Biochemist: The site on archaeal large ribosomal subunit protein uL13 mixes lysines and arginines with exposed hydrophobic side chains, so a binder has to cover greasy surface while accommodating the charges around it. The target sequence is: MMIVDAEDAIVGRLATDVAKLLLNGETVNVVNAEKGVLSGEPSKTIEKYKNRRNQKDKANPTHSPYLSRRPDLLVKRIIRGMLPFKSPRGMIAFKKLKVYMGVPPTLSLTKKEKLGFKKKDALHSRYITVADLCSRLGYDG

The starting minibinder is: DLYERYLRLLERYLSSTDPDERQDYASVAFWTGEDVLDEIDEDSPVYPYRDQIEDEADELLEELEKADQ

The predicted pose of the binder on its target:
């Protein structure tokens, strides 16, 4: 089992590293998901995710249009996107993943790994935290 | 409704006889069931069914594993 701290991590890079661990058989818990960052112009990132949320289910039963407003589930969905969609291997890997806002009490004293880490201060480009993005998407909590 | 979508996909899986179509419904039903489990809380009217959904997801995964090997 591995505990990964997402604070100040670039979520896209963290997600690829987490996906690799899951596919190798590791159980991974991601904490502080809301404190991760998405690189790029904030207004473009907000519009991208608003457009994905506005997609409605069509008559195609194999299409999955759902996108949560919760910061933890948004990060979980990004990691899911790095796993093989139609493979049992990807499904087994996904069941080994848990993502949390903040740090659950049961994990407060555990050693936490920094993966996909590039401090947001080292970014020369704009960024938005997962928390701020989800707030702009309508999450109130 | 996400749970209603899950039930509809599961019904299509159970009624499908074409192996490729059956695997596609199983896969989408699995992911939809995981979305339900992630979103529901104690206040959801779907919450009493969470253990059943988990068992059904495990069965879908077992069937997909057999088809893969």
């Amino acid at each position: 089992m591995m505990i990964v701290d997402a604070e100040d991590a670039i979520v896209g890079r963290l997600a690829t590293d987490v996906a690799k661990l899951l596919l190798n058989g590791e159980t991974v818990n991601v904490v502080n998901a809301e404190k991760g960052v998405l690189s790029g112009e904030p207004s473009k990132t907000i519009e991208k995710y608003k457009n994905r949320r506005n997609q409605k289910d069509k008559a195609n039963p194999t299409h999955s249009p759902y996108l949560s407003r919760r910061p933890d589930l948004l990060v979980k969905r990004i990691i899911r996107g790095m796993l093989p969609f139609k493979s049992p291997r990807g499904m087994i890997a996904f069941k080994k993943l848990k993502v949390y806002m903040g740090v659950p009490p049961t994990l407060s004293l555990t050693k936490k790994e920094k993966l996909g880490f590039k401090k947001k201060d080292a970014l020369h480009s704009r960024y938005i935290t997962v928390a701020d993005l989800c707030s702009r998407l309508g999450y109130d909590g | 409704d996400l749970y209603e979508r899950y039930l509809r996909l599961l019904e299509r899986y159970l009624s499908s006889t074409d192996p490729d179509e059956r695997q596609d419904y199983a896969s989408v039903a699995f992911w939809t069931g995981e979305d339900v489990l992630d979103e529901i809380d104690e206040d959801s009217p779907v919450y009493p069914y969470r253990d059943q959904i988990e068992d059904e997801a495990d069965e879908l995964l077992e069937e997909l594993e057999k088809a893969d090997q």

How do they meet?

Structural biologist: All structures and binding effects here are computed, judged from a predicted interface rather than measured. The binder's second helix lays Phe30 against target Met91 and Lys95, and Trp31 against Arg80, Phe85, Met91 and Phe94. Its Asp35 forms salt bridges with target Arg77 and Arg80. The third helix covers target Pro88, Met91 and Ile92, while the first reaches the loop around Pro61.

Biochemist: The first trial is D58E+D68E. Is the effect on affinity positive, negative or null?

Structural biologist: Positive, by prediction. Both positions lie in the third helix. Asp58 has a salt bridge to target Lys95 that Glu58 does not keep, while Glu68 rests against target Pro88 as Asp68 does. Elsewhere, binder Glu34 gains packing with Lys95, and binder Asp24 loses its bridge to target Lys86. These contacts don't clearly explain the gain. Glutamate's greater helix propensity may help, but neither substitution can be credited alone. Both carry forward.

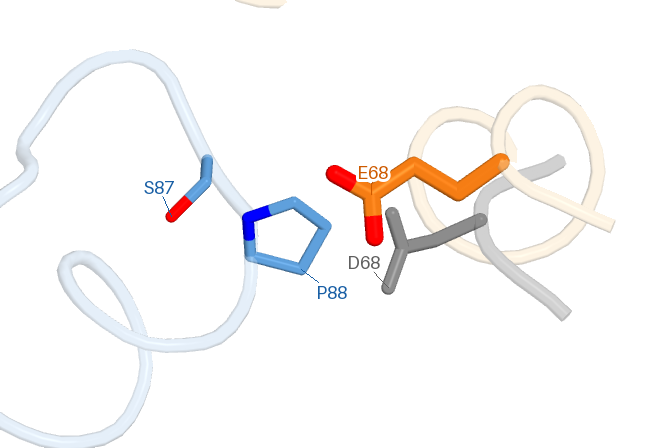
D68E beside target Ser87 and Pro88, with the old side chain gray, the new one orange and target residues blue. Each close-up shows one of several predicted models, with close polar atoms joined by dashes; the text counts only contacts that most of the models share.

Biochemist: Does E34M give better affinity than the best design so far?

Structural biologist: No, poorer predicted affinity. Glu34, in the second helix, lies against target Phe94 and Lys95 and pairs with the lysine's charge. Methionine keeps only the phenylalanine contact, suggesting that a hydrophobic chain cannot stand in for the carboxylate.

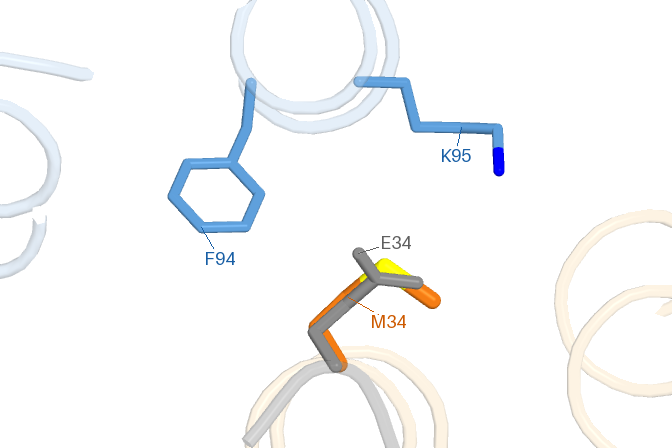
E34M with target Phe94 and Lys95.

Biochemist: Does E65G make the association less stable?

Structural biologist: Yes, less stable in the prediction. Glu65, in the third helix, leans on target Pro88, which glycine hardly reaches. Losing that cover probably matters, and glycine also tends to destabilize helices.

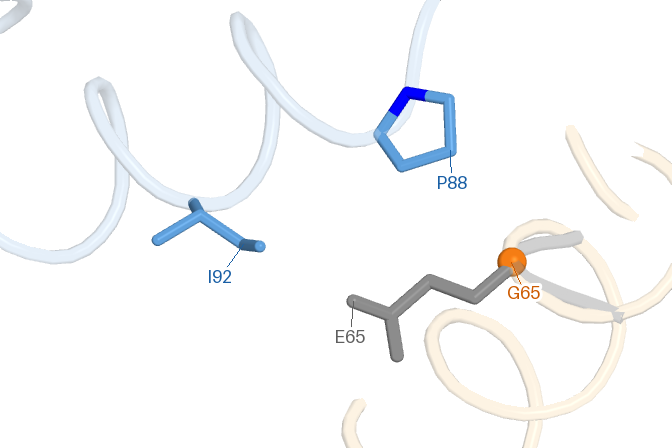
E65G near target Pro88 and Ile92.

Biochemist: Is L61F predicted to improve on the best design so far?

Structural biologist: No, it is a step backward. Like leucine, phenylalanine at this third-helix position contacts target Pro88, Met91 and Ile92. But binder Phe30 loses target Lys95 and binder Glu65 loses Pro88, although Asp24 regains its bridge and Trp31 reaches target Gly90. I infer that the bulky ring disturbs its neighbors' fit.

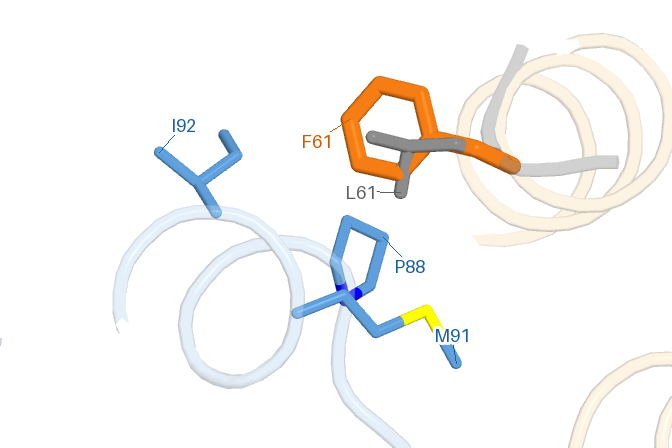
L61F against target Pro88, Met91 and Ile92.

Biochemist: Does L2W+D38Y do anything to binding?

Structural biologist: Yes, it is predicted to weaken it greatly. Leu2, in the first helix, touches target Tyr66. Asp38, in the second, nestles against target Leu73 and Lys76, with a salt bridge to the lysine and a backbone hydrogen bond to Arg70. The variant has no reliable placement, so its contacts are unknown. Swapping a small acid for an aromatic ring could be costly, but the tryptophan may share the blame.

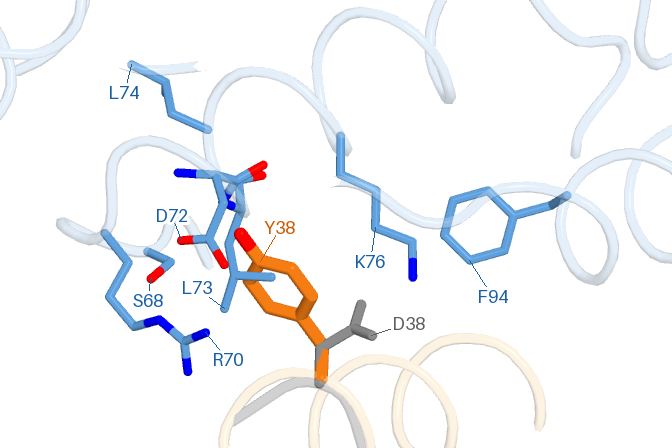
D38Y, with the variant laid onto the earlier design's pose, among target residues including Arg70, Leu73 and Lys76.

Biochemist: What about the effect of D38E on affinity: positive, negative or null?

Structural biologist: The computed effect is negative. Glutamate keeps the Lys76 salt bridge and the Leu73 contact, but loses the packing with Lys76 and the hydrogen bond to Arg70. Hydrogen bonds from binder Glu39 to target Ser68 and from binder Arg5 to the target His63 backbone also disappear. The charge is unchanged, so the extra methylene seems to fit poorly.

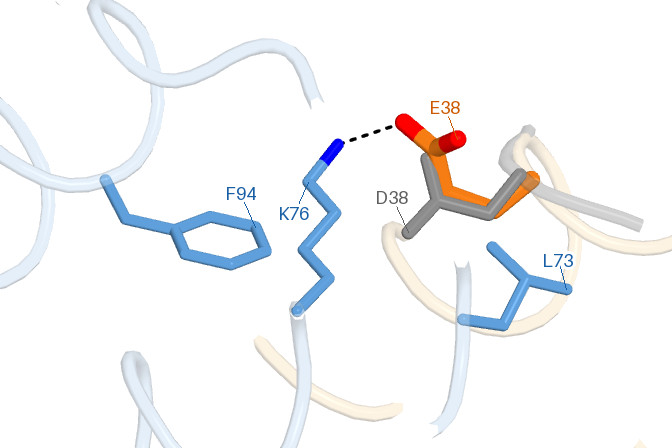
D38E with target Leu73, Lys76 and Phe94.

Biochemist: Does F30M bring better affinity than the best design so far?

Structural biologist: No, predicted affinity is poorer. Phe30 spans target Met91 and Lys95, whereas methionine reaches only Met91. Binder Glu34 loses its packing with Lys95, Glu54 its bridge to that lysine, and Leu64 its contact with Met91. Binder Ser27 and Val28 gain packing with target Phe85, and Asp24 bridges to Lys86, without making up the difference. The flat ring probably helps organize this patch.

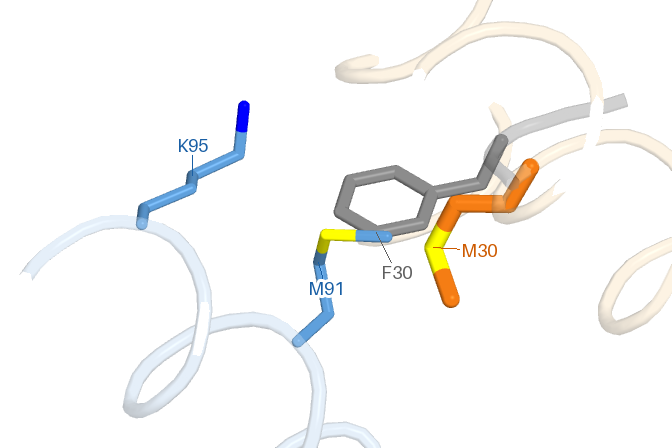
F30M beside target Met91 and Lys95.

Biochemist: Does V28I+E39A destabilize the association?

Structural biologist: Yes, it is modelled as less stable. Both sit in the second helix. Isoleucine preserves valine's contact with target Thr62. Glu39 hydrogen-bonds to target Tyr66 and Ser68 and lies against Tyr66 and Leu73, while alanine merely grazes Tyr66. Those losses are the likelier cause, though the substitutions are not separated.

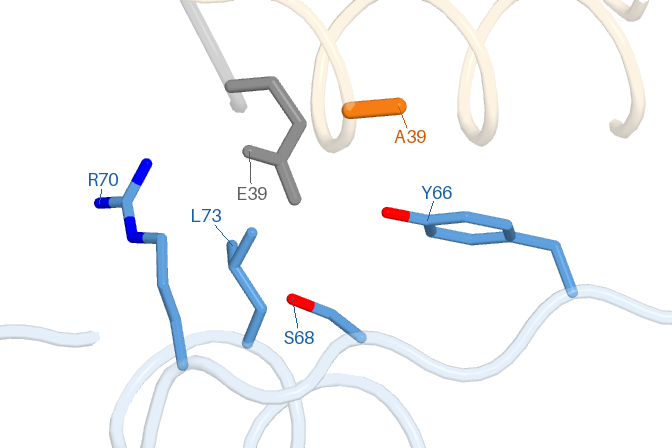
E39A near target Tyr66, Ser68, Arg70 and Leu73.

Biochemist: Would F30A be an improvement on the best design so far?

Structural biologist: No, a large predicted step backward. Alanine removes the ring covering target Met91 and Lys95, and the binder no longer settles into a trustworthy pose. Together with the methionine result, this suggests that position 30 needs substantial hydrophobic surface, preferably aromatic.

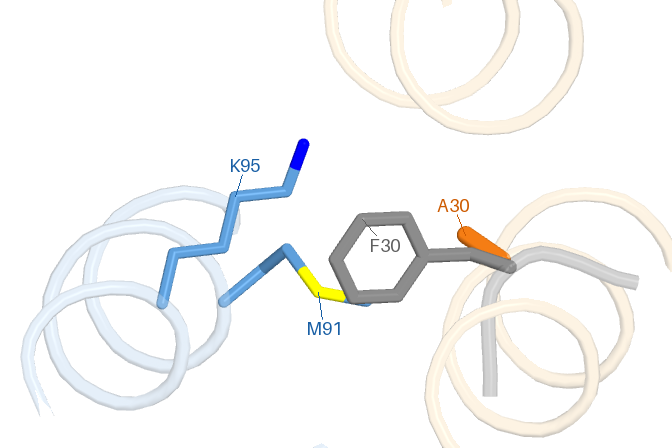
F30A with target Met91 and Lys95.

Biochemist: Does D41E+E65I change binding at all?

Structural biologist: Not really, it is predicted to be neutral. Asp41, in a binder loop, makes no persistent target contact, while Glu41 reaches a salt bridge with target Arg70. Ile65 takes over glutamate's contact with Pro88. An exposed salt bridge may add little because water competes for both charges, or the two effects may cancel. Neither substitution is kept.

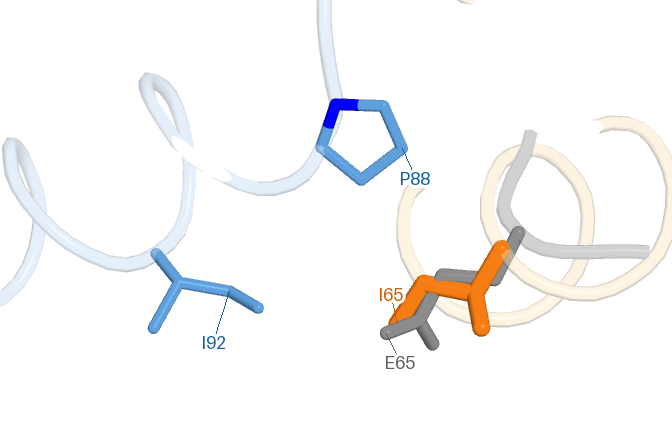
E65I near target Pro88 and Ile92.

Biochemist: Is the effect of E34S positive, negative or null?

Structural biologist: Negative for predicted affinity. Serine only brushes target Phe94 and loses both the packing and the salt bridge with Lys95. Methionine offers length without charge, and serine offers neither, so glutamate appears to suit this spot by supplying both.

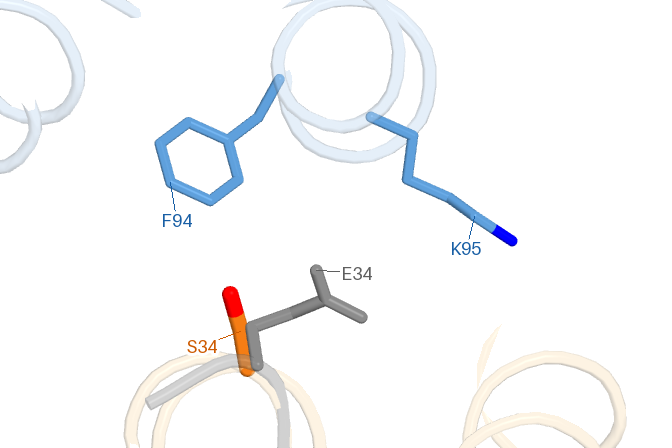
E34S beside target Phe94 and Lys95.

Biochemist: Does S15A give better affinity than the best design so far?

Structural biologist: No, about equal in the prediction. Neither residue at this first-helix position engages the target consistently. Binder Arg5 loses its hydrogen bond to the target His63 backbone, apparently at little cost. Serine stays.

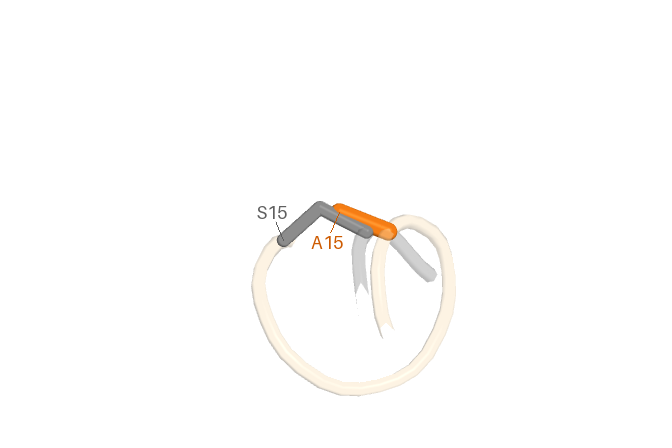
S15A, with no target residue close enough to be drawn.

Biochemist: Does S27T make the association less stable?

Structural biologist: No, the modelled association becomes more stable. Ser27, in the second helix, just skims target Phe85 and Met91. Threonine sits snugly against both and against Lys86. Its added methyl group plausibly fills a small gap beside the hydrophobic patch while retaining the hydroxyl. Thr27 joins the best design so far.

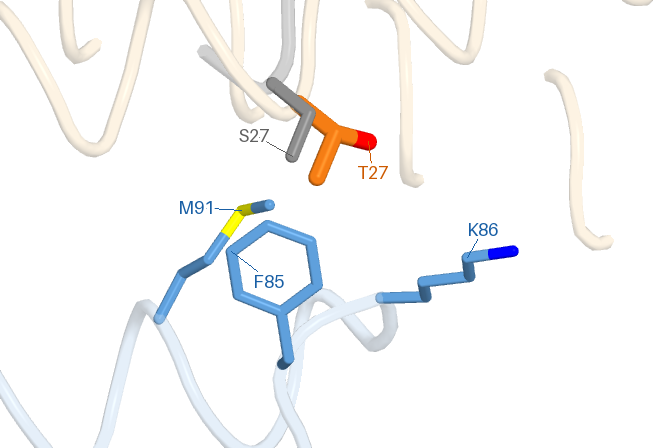
S27T against target Phe85, Lys86 and Met91.

Biochemist: Is E68R predicted to improve on that design?

Structural biologist: No, it is a step backward. Arginine touches target Pro88 just as glutamate does, so the contacts don't explain it. A positive charge may be unwelcome near such a basic surface.

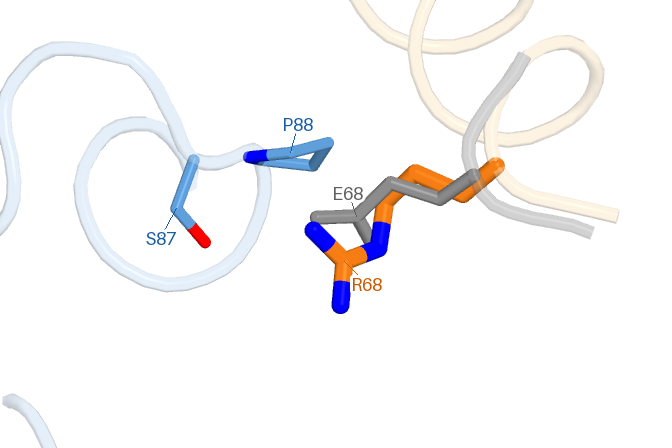
E68R beside target Ser87 and Pro88.

Biochemist: Does L61N do anything to binding?

Structural biologist: Yes, predicted binding is much weaker. Of leucine's contacts with target Pro88, Met91 and Ile92, asparagine retains only Met91. A short polar amide is presumably a poor match for hydrophobic neighbors that cannot replace its hydrogen bonds to water.

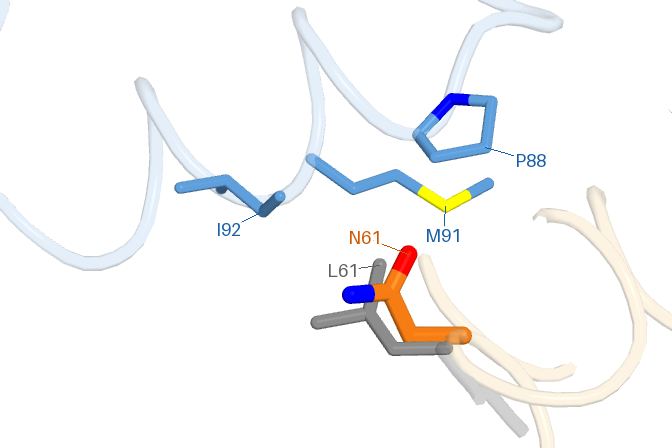
L61N with target Pro88, Met91 and Ile92.

Biochemist: Is E65I on its own positive, negative or null for affinity?

Structural biologist: Null, as computed, so glutamate stays. Isoleucine again preserves the contact with target Pro88. Given the loss with glycine, position 65 seems to need a side chain against the proline, but not necessarily a charge. This also hints that D41E adds little in the earlier pair, although the background now includes Thr27.

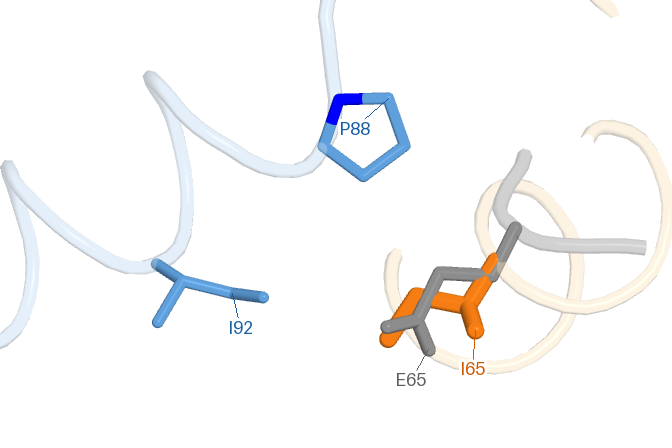
E65I beside target Pro88 and Ile92.

Biochemist: Does D38Q give better affinity than the best design so far?

Structural biologist: No, far poorer predicted affinity. The variant cannot be placed with confidence, so I can't say what becomes of aspartate's contacts with target Arg70, Leu73 and Lys76. Glutamine is both longer and uncharged. Since glutamate, which is only longer, costs less, both length and charge probably count here.

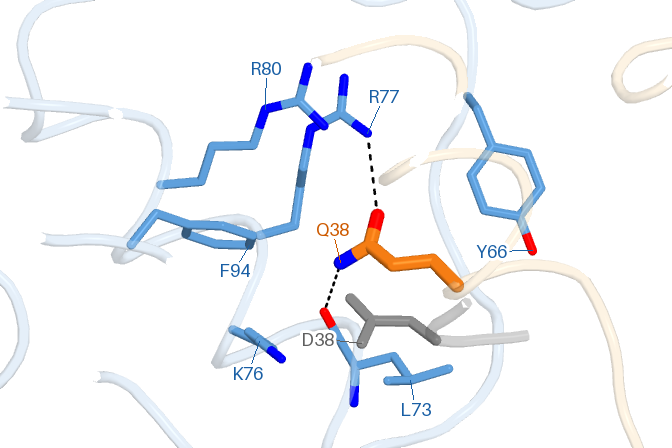
D38Q among target residues including Leu73, Lys76, Arg77 and Arg80.

Biochemist: Does L61I make the association less stable?

Structural biologist: No, it is predicted to become more stable, and isoleucine is kept. It holds on to target Met91 and Ile92 but gives up leucine's contact with Pro88, so the gain isn't evident from the contacts. Its branching may fit better, which would agree with phenylalanine being too bulky and asparagine too polar.

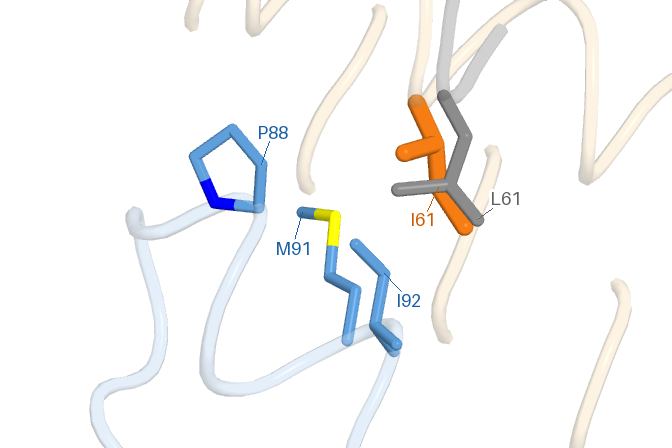
L61I near target Pro88, Met91 and Ile92.

Biochemist: Which design is best overall?

Structural biologist: The one carrying S27T+D58E+L61I+D68E. It has a confidently modelled interface and is predicted to bind far better than the start. Its sequence is: DLYERYLRLLERYLSSTDPDERQDYATVAFWTGEDVLDEIDEDSPVYPYRDQIEDEAEELIEELEKAEQ

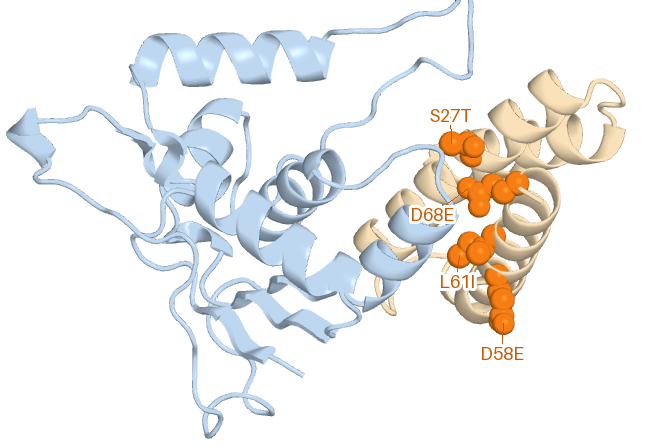
The final complex, with the target pale blue, the binder pale orange and side chains that differ from the start as orange spheres.

Biochemist: So what does this target want from a binder?

Structural biologist: The predictions favor closely fitted hydrophobic cover around target Met91: an aromatic ring at binder position 30, threonine at 27 reaching toward Phe85, and a branched aliphatic residue at 61, with isoleucine the best tried. Position 65 needs a side chain against target Pro88, and glutamate or isoleucine serves.

Around that patch they favor acids of suitable length: short Asp38 for target Lys76, longer Glu34 for Lys95, and probably Glu39 for hydrogen bonds to Tyr66 and Ser68. Binder Trp31 and Asp35 also sit at the heart of the interface, though no trial varies them. The glutamates at 58 and 68 are supported only as a pair.

The predictions argue against shrinking Phe30, neutralizing position 34 or 38, lengthening Asp38, and putting a bulky ring or polar amide at 61, glycine at 65 or arginine at 68. They favor matching each side chain's size and charge to its surroundings over simply adding contacts.